The starting design is a 112-residue nanobody that sits against helices and loops of its target, the antibiotic biosynthesis monooxygenase of Epibacterium ulvae.

Starting design: EVQLVESGGGLVQAGGSLRLSCVASGIRLGGRASAWYRQPPGNERDWVATILLRSTRYADSVKGRFTVSRDNAKNTLYLQMNSLEPEDTATYYCWDYREMIWGQGTLVTVSS

Target: MVKEAAIISLFPVEEFFGELLTLIESMLDKTRTFEGCEQACLMRSDDPAEVVIFTLWSSAEAYQTYVDWRIESGGLLTVQGMIEQDIKIKSYQVVA

A model of the two together, with the target as the first chain:
């Protein structure tokens, strides 16, 4: 099975940066319970402010099942009040 | 069990006002971020307002007309909606960022 990775970039409004990190950490607790989730990392960069989420999945199918579930629960729409730019999402097949 | 229950929706004429309430049980709303979202008929759910402690943010479409607030003693989140327009017609939901839960929604219909 080819593993799948996903990278999500969020661009927080400055005063909500800490609250966004707390929210995403809580979301990742749930993500880690999904079958096929192998890693979930929450990363930040300052100046410019950015929050990056990396997740690793045992297969593209496992990732898609999680994505479908997350969309049904409102997805990342729920972060709208804490960000100032559109969310960037991209997935990748793992080659090495 | 954690629940959020919205109320205060109804039919109102354009230019009118409504105050929505979201009563929380099983959690305390104080000290955390909460938000209002709305879903217009046949459309996606949209962000309306967020409150964290005393900081508030609003979608451009409602800024100056809507006010989000919280009463910690009543464990209730409010949305005061003034100068309502037909485009404000939607089901309004409260959202708790920490529990990641929605309420059941309350319908607001604004007639011209």
């Amino acid at each position: 099975m080819v593993k799948e990775a996903a990278i999500i970039s969020l661009f927080p409004v400055e005063e909500f940066f800490g609250e966004l990190l707390t929210l995403i950490e809580s979301m990742l607790d749930k993500t880690r319970t999904f079958e096929g989730c192998e890693q979930a990392c929450l990363m930040r960069s300052d100046d410019p402010a950015e929050v990056v989420i990396f997740t690793l999945w045992s297969s593209a199918e496992a990732y898609q099942t999680y994505v479908d579930w997350r969309i049904e629960s409102g997805g990342l729409l729920t972060v709208q009040g804490m960000i100032e730019q559109d969310i960037k999402i991209k997935s990748y097949q793992v080659v090495a | 069990e954690v629940q959020l229950v919205e109320s205060g929706g109804g039919l109102v004429q354009a230019g009118g006002s409504l105050r929505l309430s979201c009563v929380a049980s099983g959690i305390r709303l104080g000290g955390r971020a909460s938000a209002w979202y709305r879903q217009p008929p046949g459309n996606e759910r949209d962000w309306v307002a967020t409150i964290l402690l005393r900081s508030t943010r609003y979608a451009d479409s409602v800024k100056g007309r809507f006010t989000v607030s919280r009463d910690n003693a009543k464990n209730t989140l409010y949305l005061q909606m003034n100068s309502l327009e037909p485009e404000d017609t939607a089901t309004y939901y409260c959202w708790d960022y920490r529990e990641m839960i929605w309420g059941q929604g309350t319908l607001v219909t604004v007639s011209s």

The binder's CDR1 and CDR2 loops meet target F16 and E19, CDR3 reaches target L23, S26 and M82, and framework residues Y37, W47 and W102 lie along target L77 to G81. Numbering is sequential along each chain and follows no antibody scheme. All structures and binding outcomes here come from computation, not experiment.

Each mutant is made from the template, the best design so far, and its swaps are carried forward only if it improves on that template.

Q: Binder R57 rests on target V13 and F16 and hydrogen-bonds to the G81 backbone, Y97 touches target M82, and M100 touches target L23 and S26. Is R57N+Y97G+M100W predicted to be a help, a hindrance or neither for binding?

A: A hindrance. No reliable pose emerges, and the effects of shortening two side chains and enlarging a third cannot be separated.

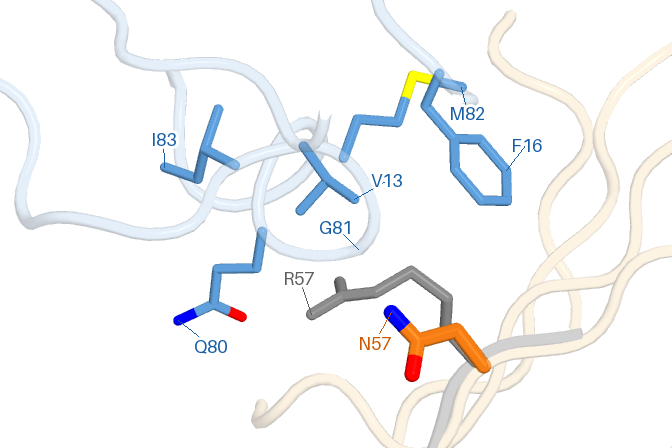
R57N is overlaid on the template's pose near target V13, F16 and G81, with the old side chain gray, the new one orange and target residues blue. The close-ups each come from a single predicted structure, whose polar contacts are dashed; only those that persist from model to model count as bonds in the text.

Q: Binder R32 grazes target E19, A33 rests against it, and L52 covers target F16 and E19. Does R32P+A33G+L52F cost any predicted binding?

A: Yes, binding is lost in the model, and the pose is uncertain. Proline and glycine may reshape CDR1, but no swap can be singled out.

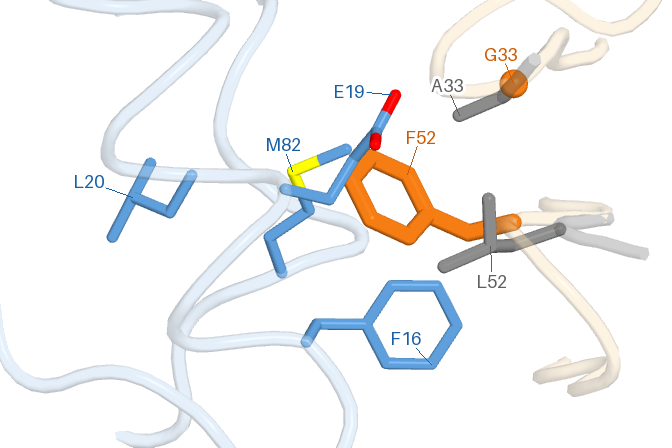
L52F and A33G are overlaid on the template's pose near target F16 and E19.

Q: Binder A33 lies against target E19. Is the A33L mutant expected to bind less well than the template?

A: Yes, less well. It has no dependable pose, perhaps because leucine needs more room than alanine's methyl group.

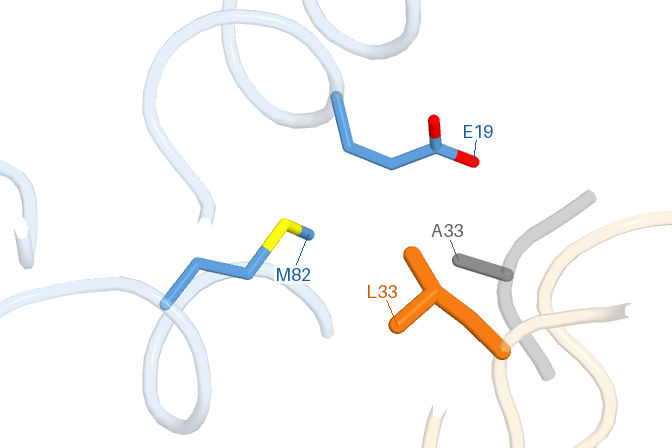
A33L is shown with target E19 and M82.

Q: Binder T50, in CDR2, touches target F16. What is the computed verdict on T50H: help, hindrance or neither?

A: A hindrance, with no clear placement on the target. A histidine ring may fit poorly where compact threonine meets the phenylalanine.

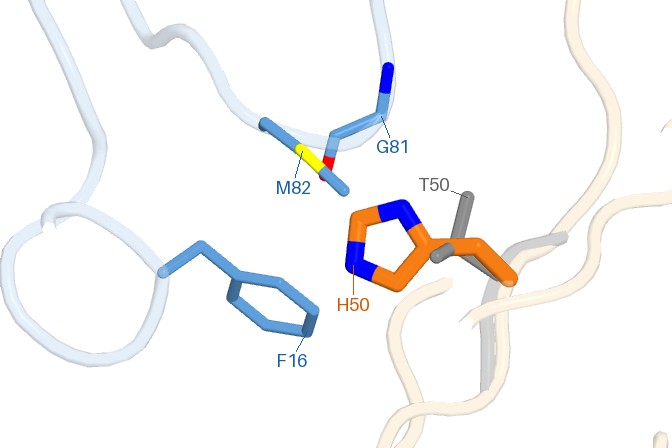
T50H is overlaid on the template's pose near target F16, G81 and M82.

Q: Binder R57, in CDR2, spans target V13, F16 and the G81 backbone. Does R57Y cost anything in modelled binding?

A: Yes, it does, and the pose becomes doubtful. Tyrosine offers a packing surface but probably cannot reproduce arginine's hydrogen bonding to the backbone.

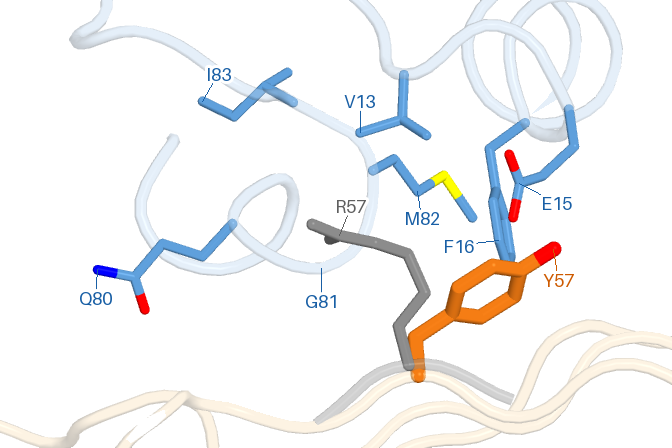
R57Y is overlaid on the template's pose near target V13, F16 and G81.

Q: Binder Y97, in CDR3, leans on target M82. Is the Y97I mutant predicted to bind less well than the template?

A: No, it is predicted to bind better and becomes the template. I97 nestles against target E19, T22 and L23. Binder R32 gains packing and a salt bridge with target E19, and binder W95 reaches target L23. The smaller side chain probably lets the loops settle closer to this helix.

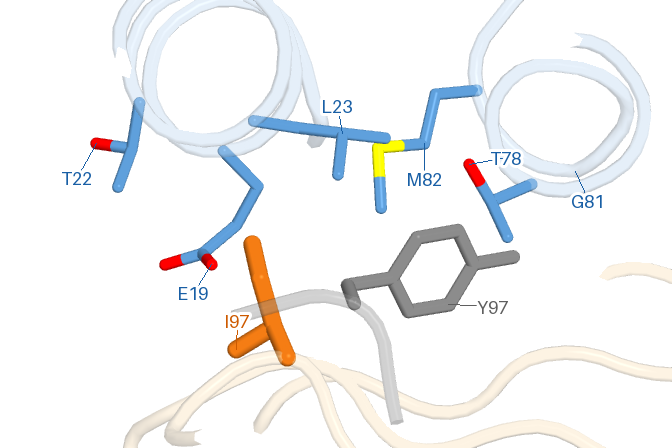
Y97I is shown with target E19, T22, L23 and M82.

Q: Binder A33, L52 and I97 all touch target E19, with L52 also on target F16 and I97 on target T22 and L23. Should we expect A33N+L52Y+I97T to help binding, hinder it or do neither?

A: It is a large predicted hindrance, leaving no trustworthy pose. Changing three neighbours of one glutamate may spoil the fit around it.

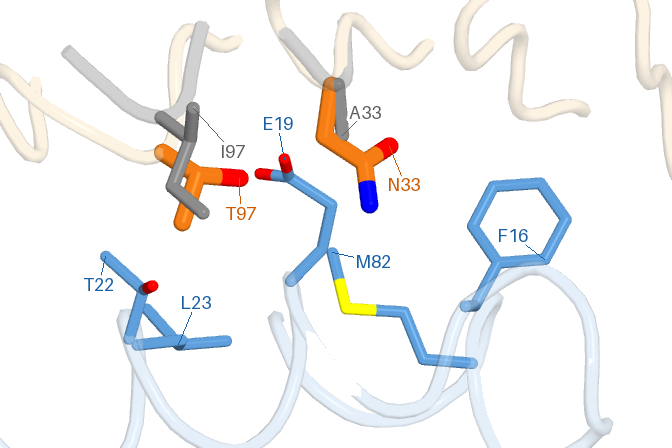
I97T and A33N are overlaid on the template's pose near target E19, T22 and L23.

Q: Binder G30, in CDR1, has no lasting contact with the target. Does G30D carry a cost in predicted binding?

A: Yes, a heavy one, and the pose is unresolved. Contacts do not explain this, though the loop may need glycine's flexibility.

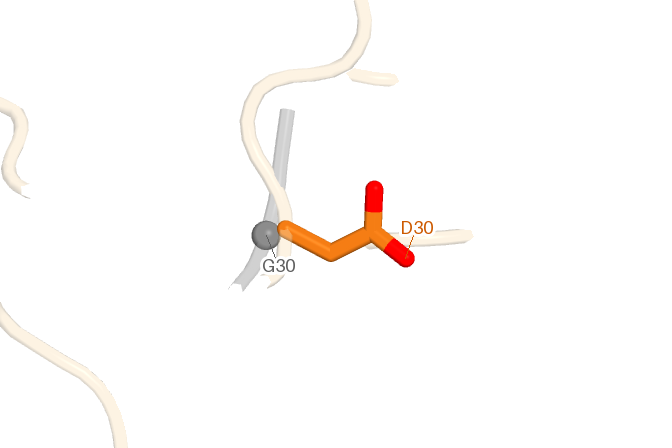
G30D is overlaid on the template's pose, with no target residue near enough to draw.

Q: Binder L52, in CDR2, lies across target F16 and E19. Does the L52R mutant bind less well than the template in the model?

A: Yes, less well. The nanobody takes a different pose, with R52 against target Q64 and salt-bridged to target D68. That charge pair apparently does not make up for leaving the earlier arrangement.

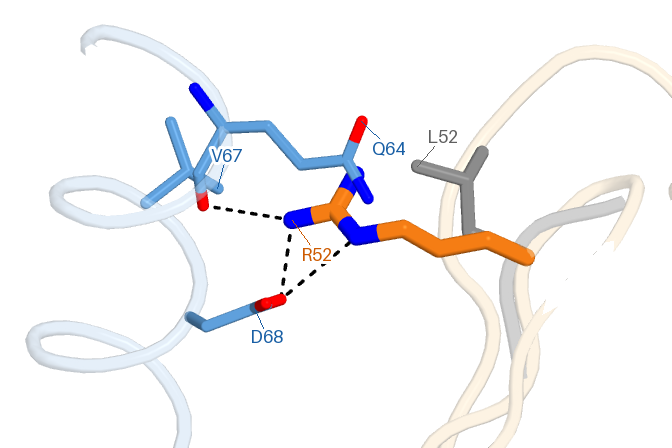
L52R is shown near target Q64, V67 and D68, with the old binder overlaid on the new pose.

Q: Binder R57 touches target V13 and F16 and now hydrogen-bonds to the backbone of both target G81 and I83. Is R57K a predicted help, a hindrance or neither?

A: A severe hindrance, without a convincing pose. Lysine keeps the charge, so what matters is probably arginine's flat guanidinium group, which can donate several hydrogen bonds.

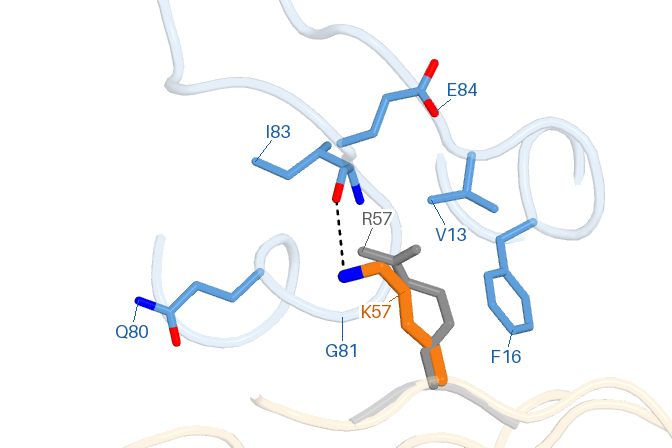
R57K is shown with target V13, F16, G81 and I83.

Q: Binder T50 still rests on target F16. Is T50N expected to cost us binding?

A: Yes, a great deal, and no firm pose is found. Asparagine's polar amide is probably a poor substitute for threonine's methyl group beside an aromatic ring.

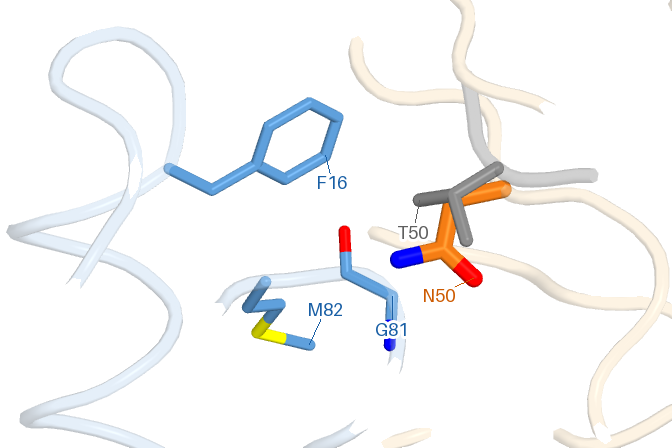
T50N is shown with target F16, G81 and M82.

Q: At that same contact with target F16, is the T50A mutant computed to bind less well than the template?

A: Yes, far less well, with its placement uncertain. Alanine may leave a gap. Since histidine and asparagine also fall short, threonine's small, branched shape seems to matter.

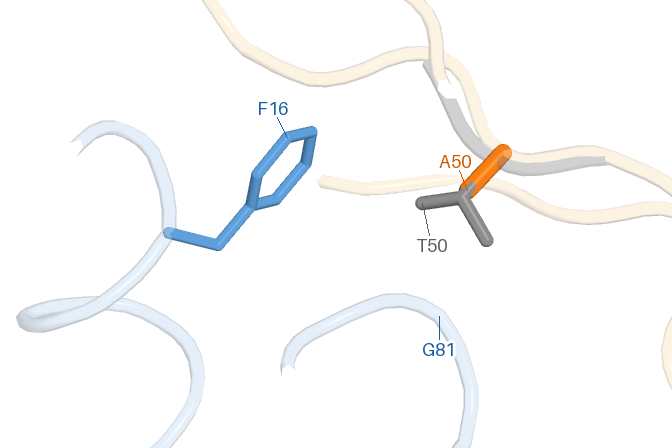
T50A is overlaid on the template's pose near target F16 and G81.

Q: Binder L52 covers target F16 and E19. How does the model judge L52T: help, hindrance or neither?

A: A major hindrance, with no settled pose. Threonine may be too short to cover these two side chains.

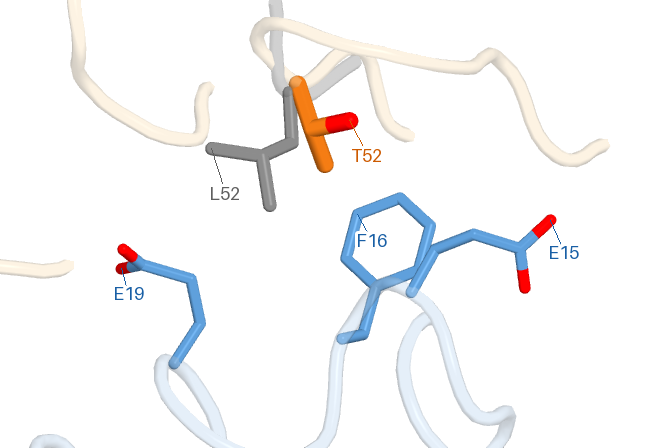
L52T is overlaid on the template's pose near target E15, F16 and E19.

Q: Binder M100, in CDR3, lies against target L23 and S26. Does M100Q cost us any predicted binding?

A: No, it gains, and the swap joins Y97I in the template. Q100 stays on target L23 and hydrogen-bonds to target S26, although binder I97 loses touch with target T22. Glutamine likely suits this partly polar spot because it combines a reach like methionine's with an amide tip.

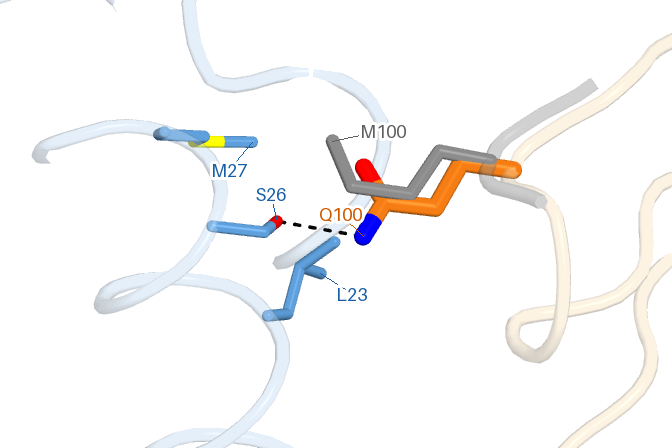
M100Q is shown with target L23, S26 and M27.

Q: Binder R32, in CDR1, lies along target E19 and forms a salt bridge with it. Is the R32H mutant expected to bind less well than the template?

A: Yes, far less well. H32 only brushes target E19, while target M82 trades its contact with binder W95 for one with I97. The likely cause is the lost salt bridge, since histidine is shorter and mostly uncharged.

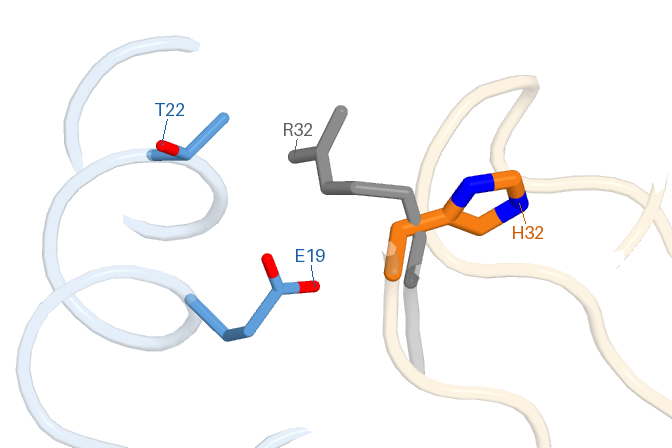
R32H is shown with target E19 and T22.

Q: With binder L52 resting on target F16 and E19, is L52Y predicted to help, hinder or do neither?

A: Neither, really, so the template keeps leucine. Y52 retains both contacts and also reaches target E15, without evident benefit. The position appears to have room for a ring.

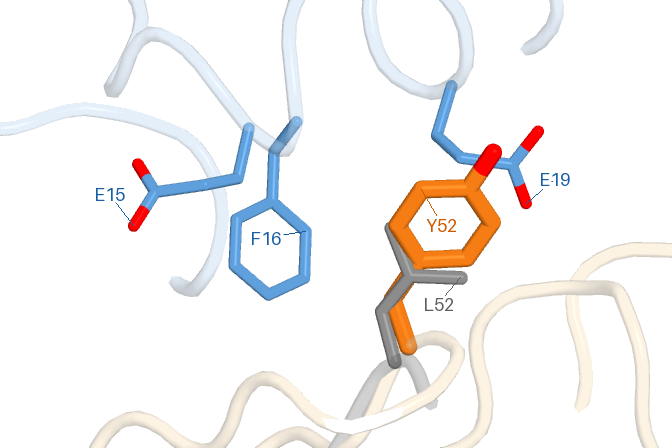
L52Y is shown with target E15, F16 and E19.

Q: Binder A33 now only skims target E19 and M82, R57 holds target V13, F16 and the G81 and I83 backbone, and I97 touches target E19. Does A33V+R57F+I97A cost anything in computed binding?

A: Yes, the loss is large, and the pose is unreliable. Phenylalanine cannot make arginine's side-chain hydrogen bonds, but any of the swaps may contribute.

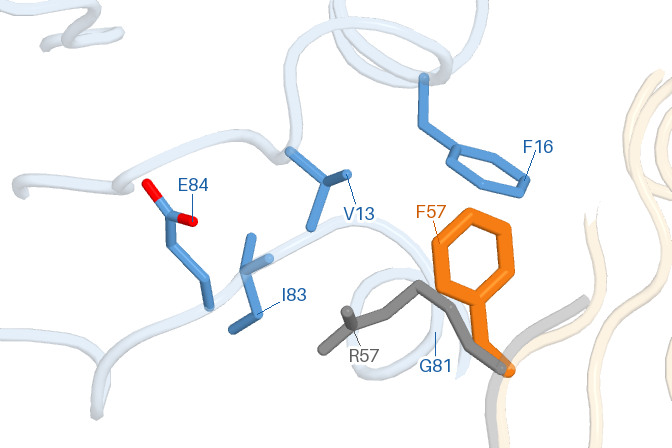
R57F is overlaid on the template's pose near target V13, F16, G81 and I83.

Q: Binder L52 touches target F16 and E19, I97 touches target E19, and E99 in CDR3 has no persistent partner on the target. Is the L52H+I97N+E99V mutant predicted to bind less well than the template?

A: No, better, and all three swaps enter the template. H52 keeps leucine's contacts, N97 hydrogen-bonds to both the backbone and side chain of target E19, and V99 makes no lasting contact. The new hydrogen bonds may help, as may removing a negative charge when the target site is acidic, but neither effect is tested alone.

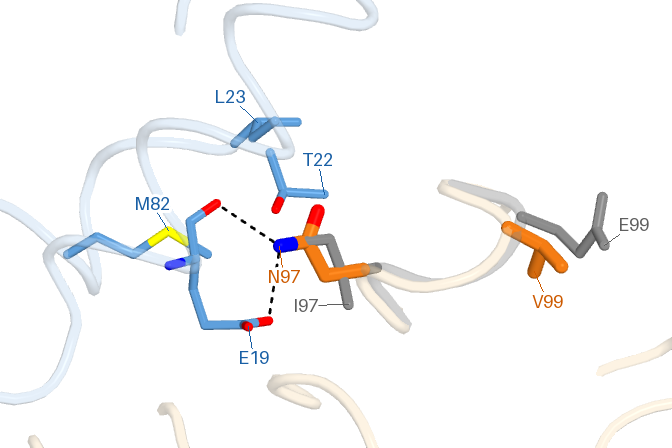
I97N and E99V are shown with target E19, T22, L23 and M82.

Q: Binder A33 now touches target E19 and hydrogen-bonds to it through its own backbone. Binder S55 lies on target E15 and F16, and R57 still holds target V13, F16, G81 and I83. What is the predicted verdict on A33L+S55A+R57K: help, hindrance or neither?

A: A strong hindrance, with no credible pose. A33L and R57K each hurt earlier templates alone and probably do so here, while the effect of S55A is unknown.

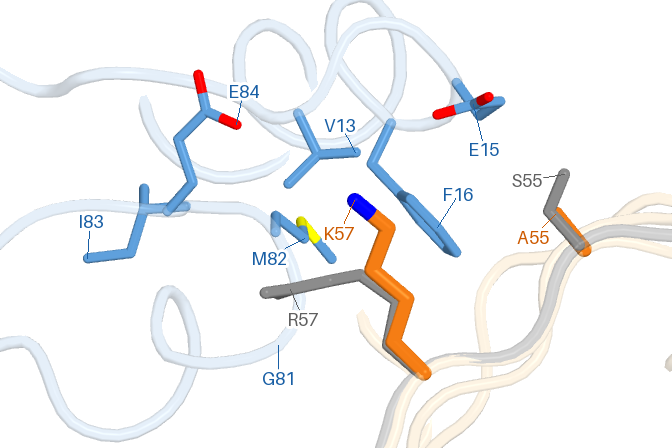
R57K and S55A are overlaid on the template's pose near target E15, F16, G81 and I83.

The best design overall carries L52H+Y97N+E99V+M100Q relative to the start. It is predicted to bind far better than the starting design, and its interface is modelled with confidence.

Final design: EVQLVESGGGLVQAGGSLRLSCVASGIRLGGRASAWYRQPPGNERDWVATIHLRSTRYADSVKGRFTVSRDNAKNTLYLQMNSLEPEDTATYYCWDNRVQIWGQGTLVTVSS

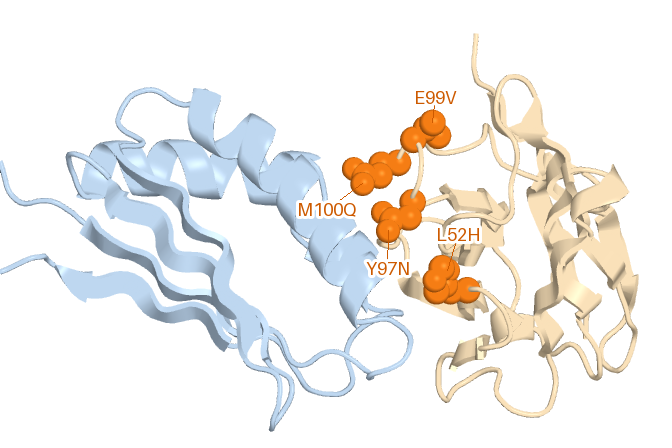
The whole final complex is shown with the target pale blue, the binder pale orange and the side chains that differ from the start as orange spheres.

Against this target, the predictions favor surrounding its E19 with binder partners: arginine at 32 for a salt bridge, a small alanine at 33, and a side chain smaller than tyrosine at 97. Isoleucine improves that position alone, and hydrogen-bonding asparagine belongs to the best combination. Glutamine at binder position 100 suits the mixed surface of target L23 and S26.

Around target F16, they favor threonine at binder position 50, leucine or a ring such as tyrosine or histidine at 52, and arginine at 57, which also bonds to the backbone of target G81 and I83. Binder Y37, R45, W47, W95 and W102 line the target stretch from L77 to M82, though no swap tests them.

The predictions argue against replacing binder R32, T50 or R57, even with similar residues, and against adding bulk at 33, placing threonine or arginine at 52, or exchanging G30 for aspartate.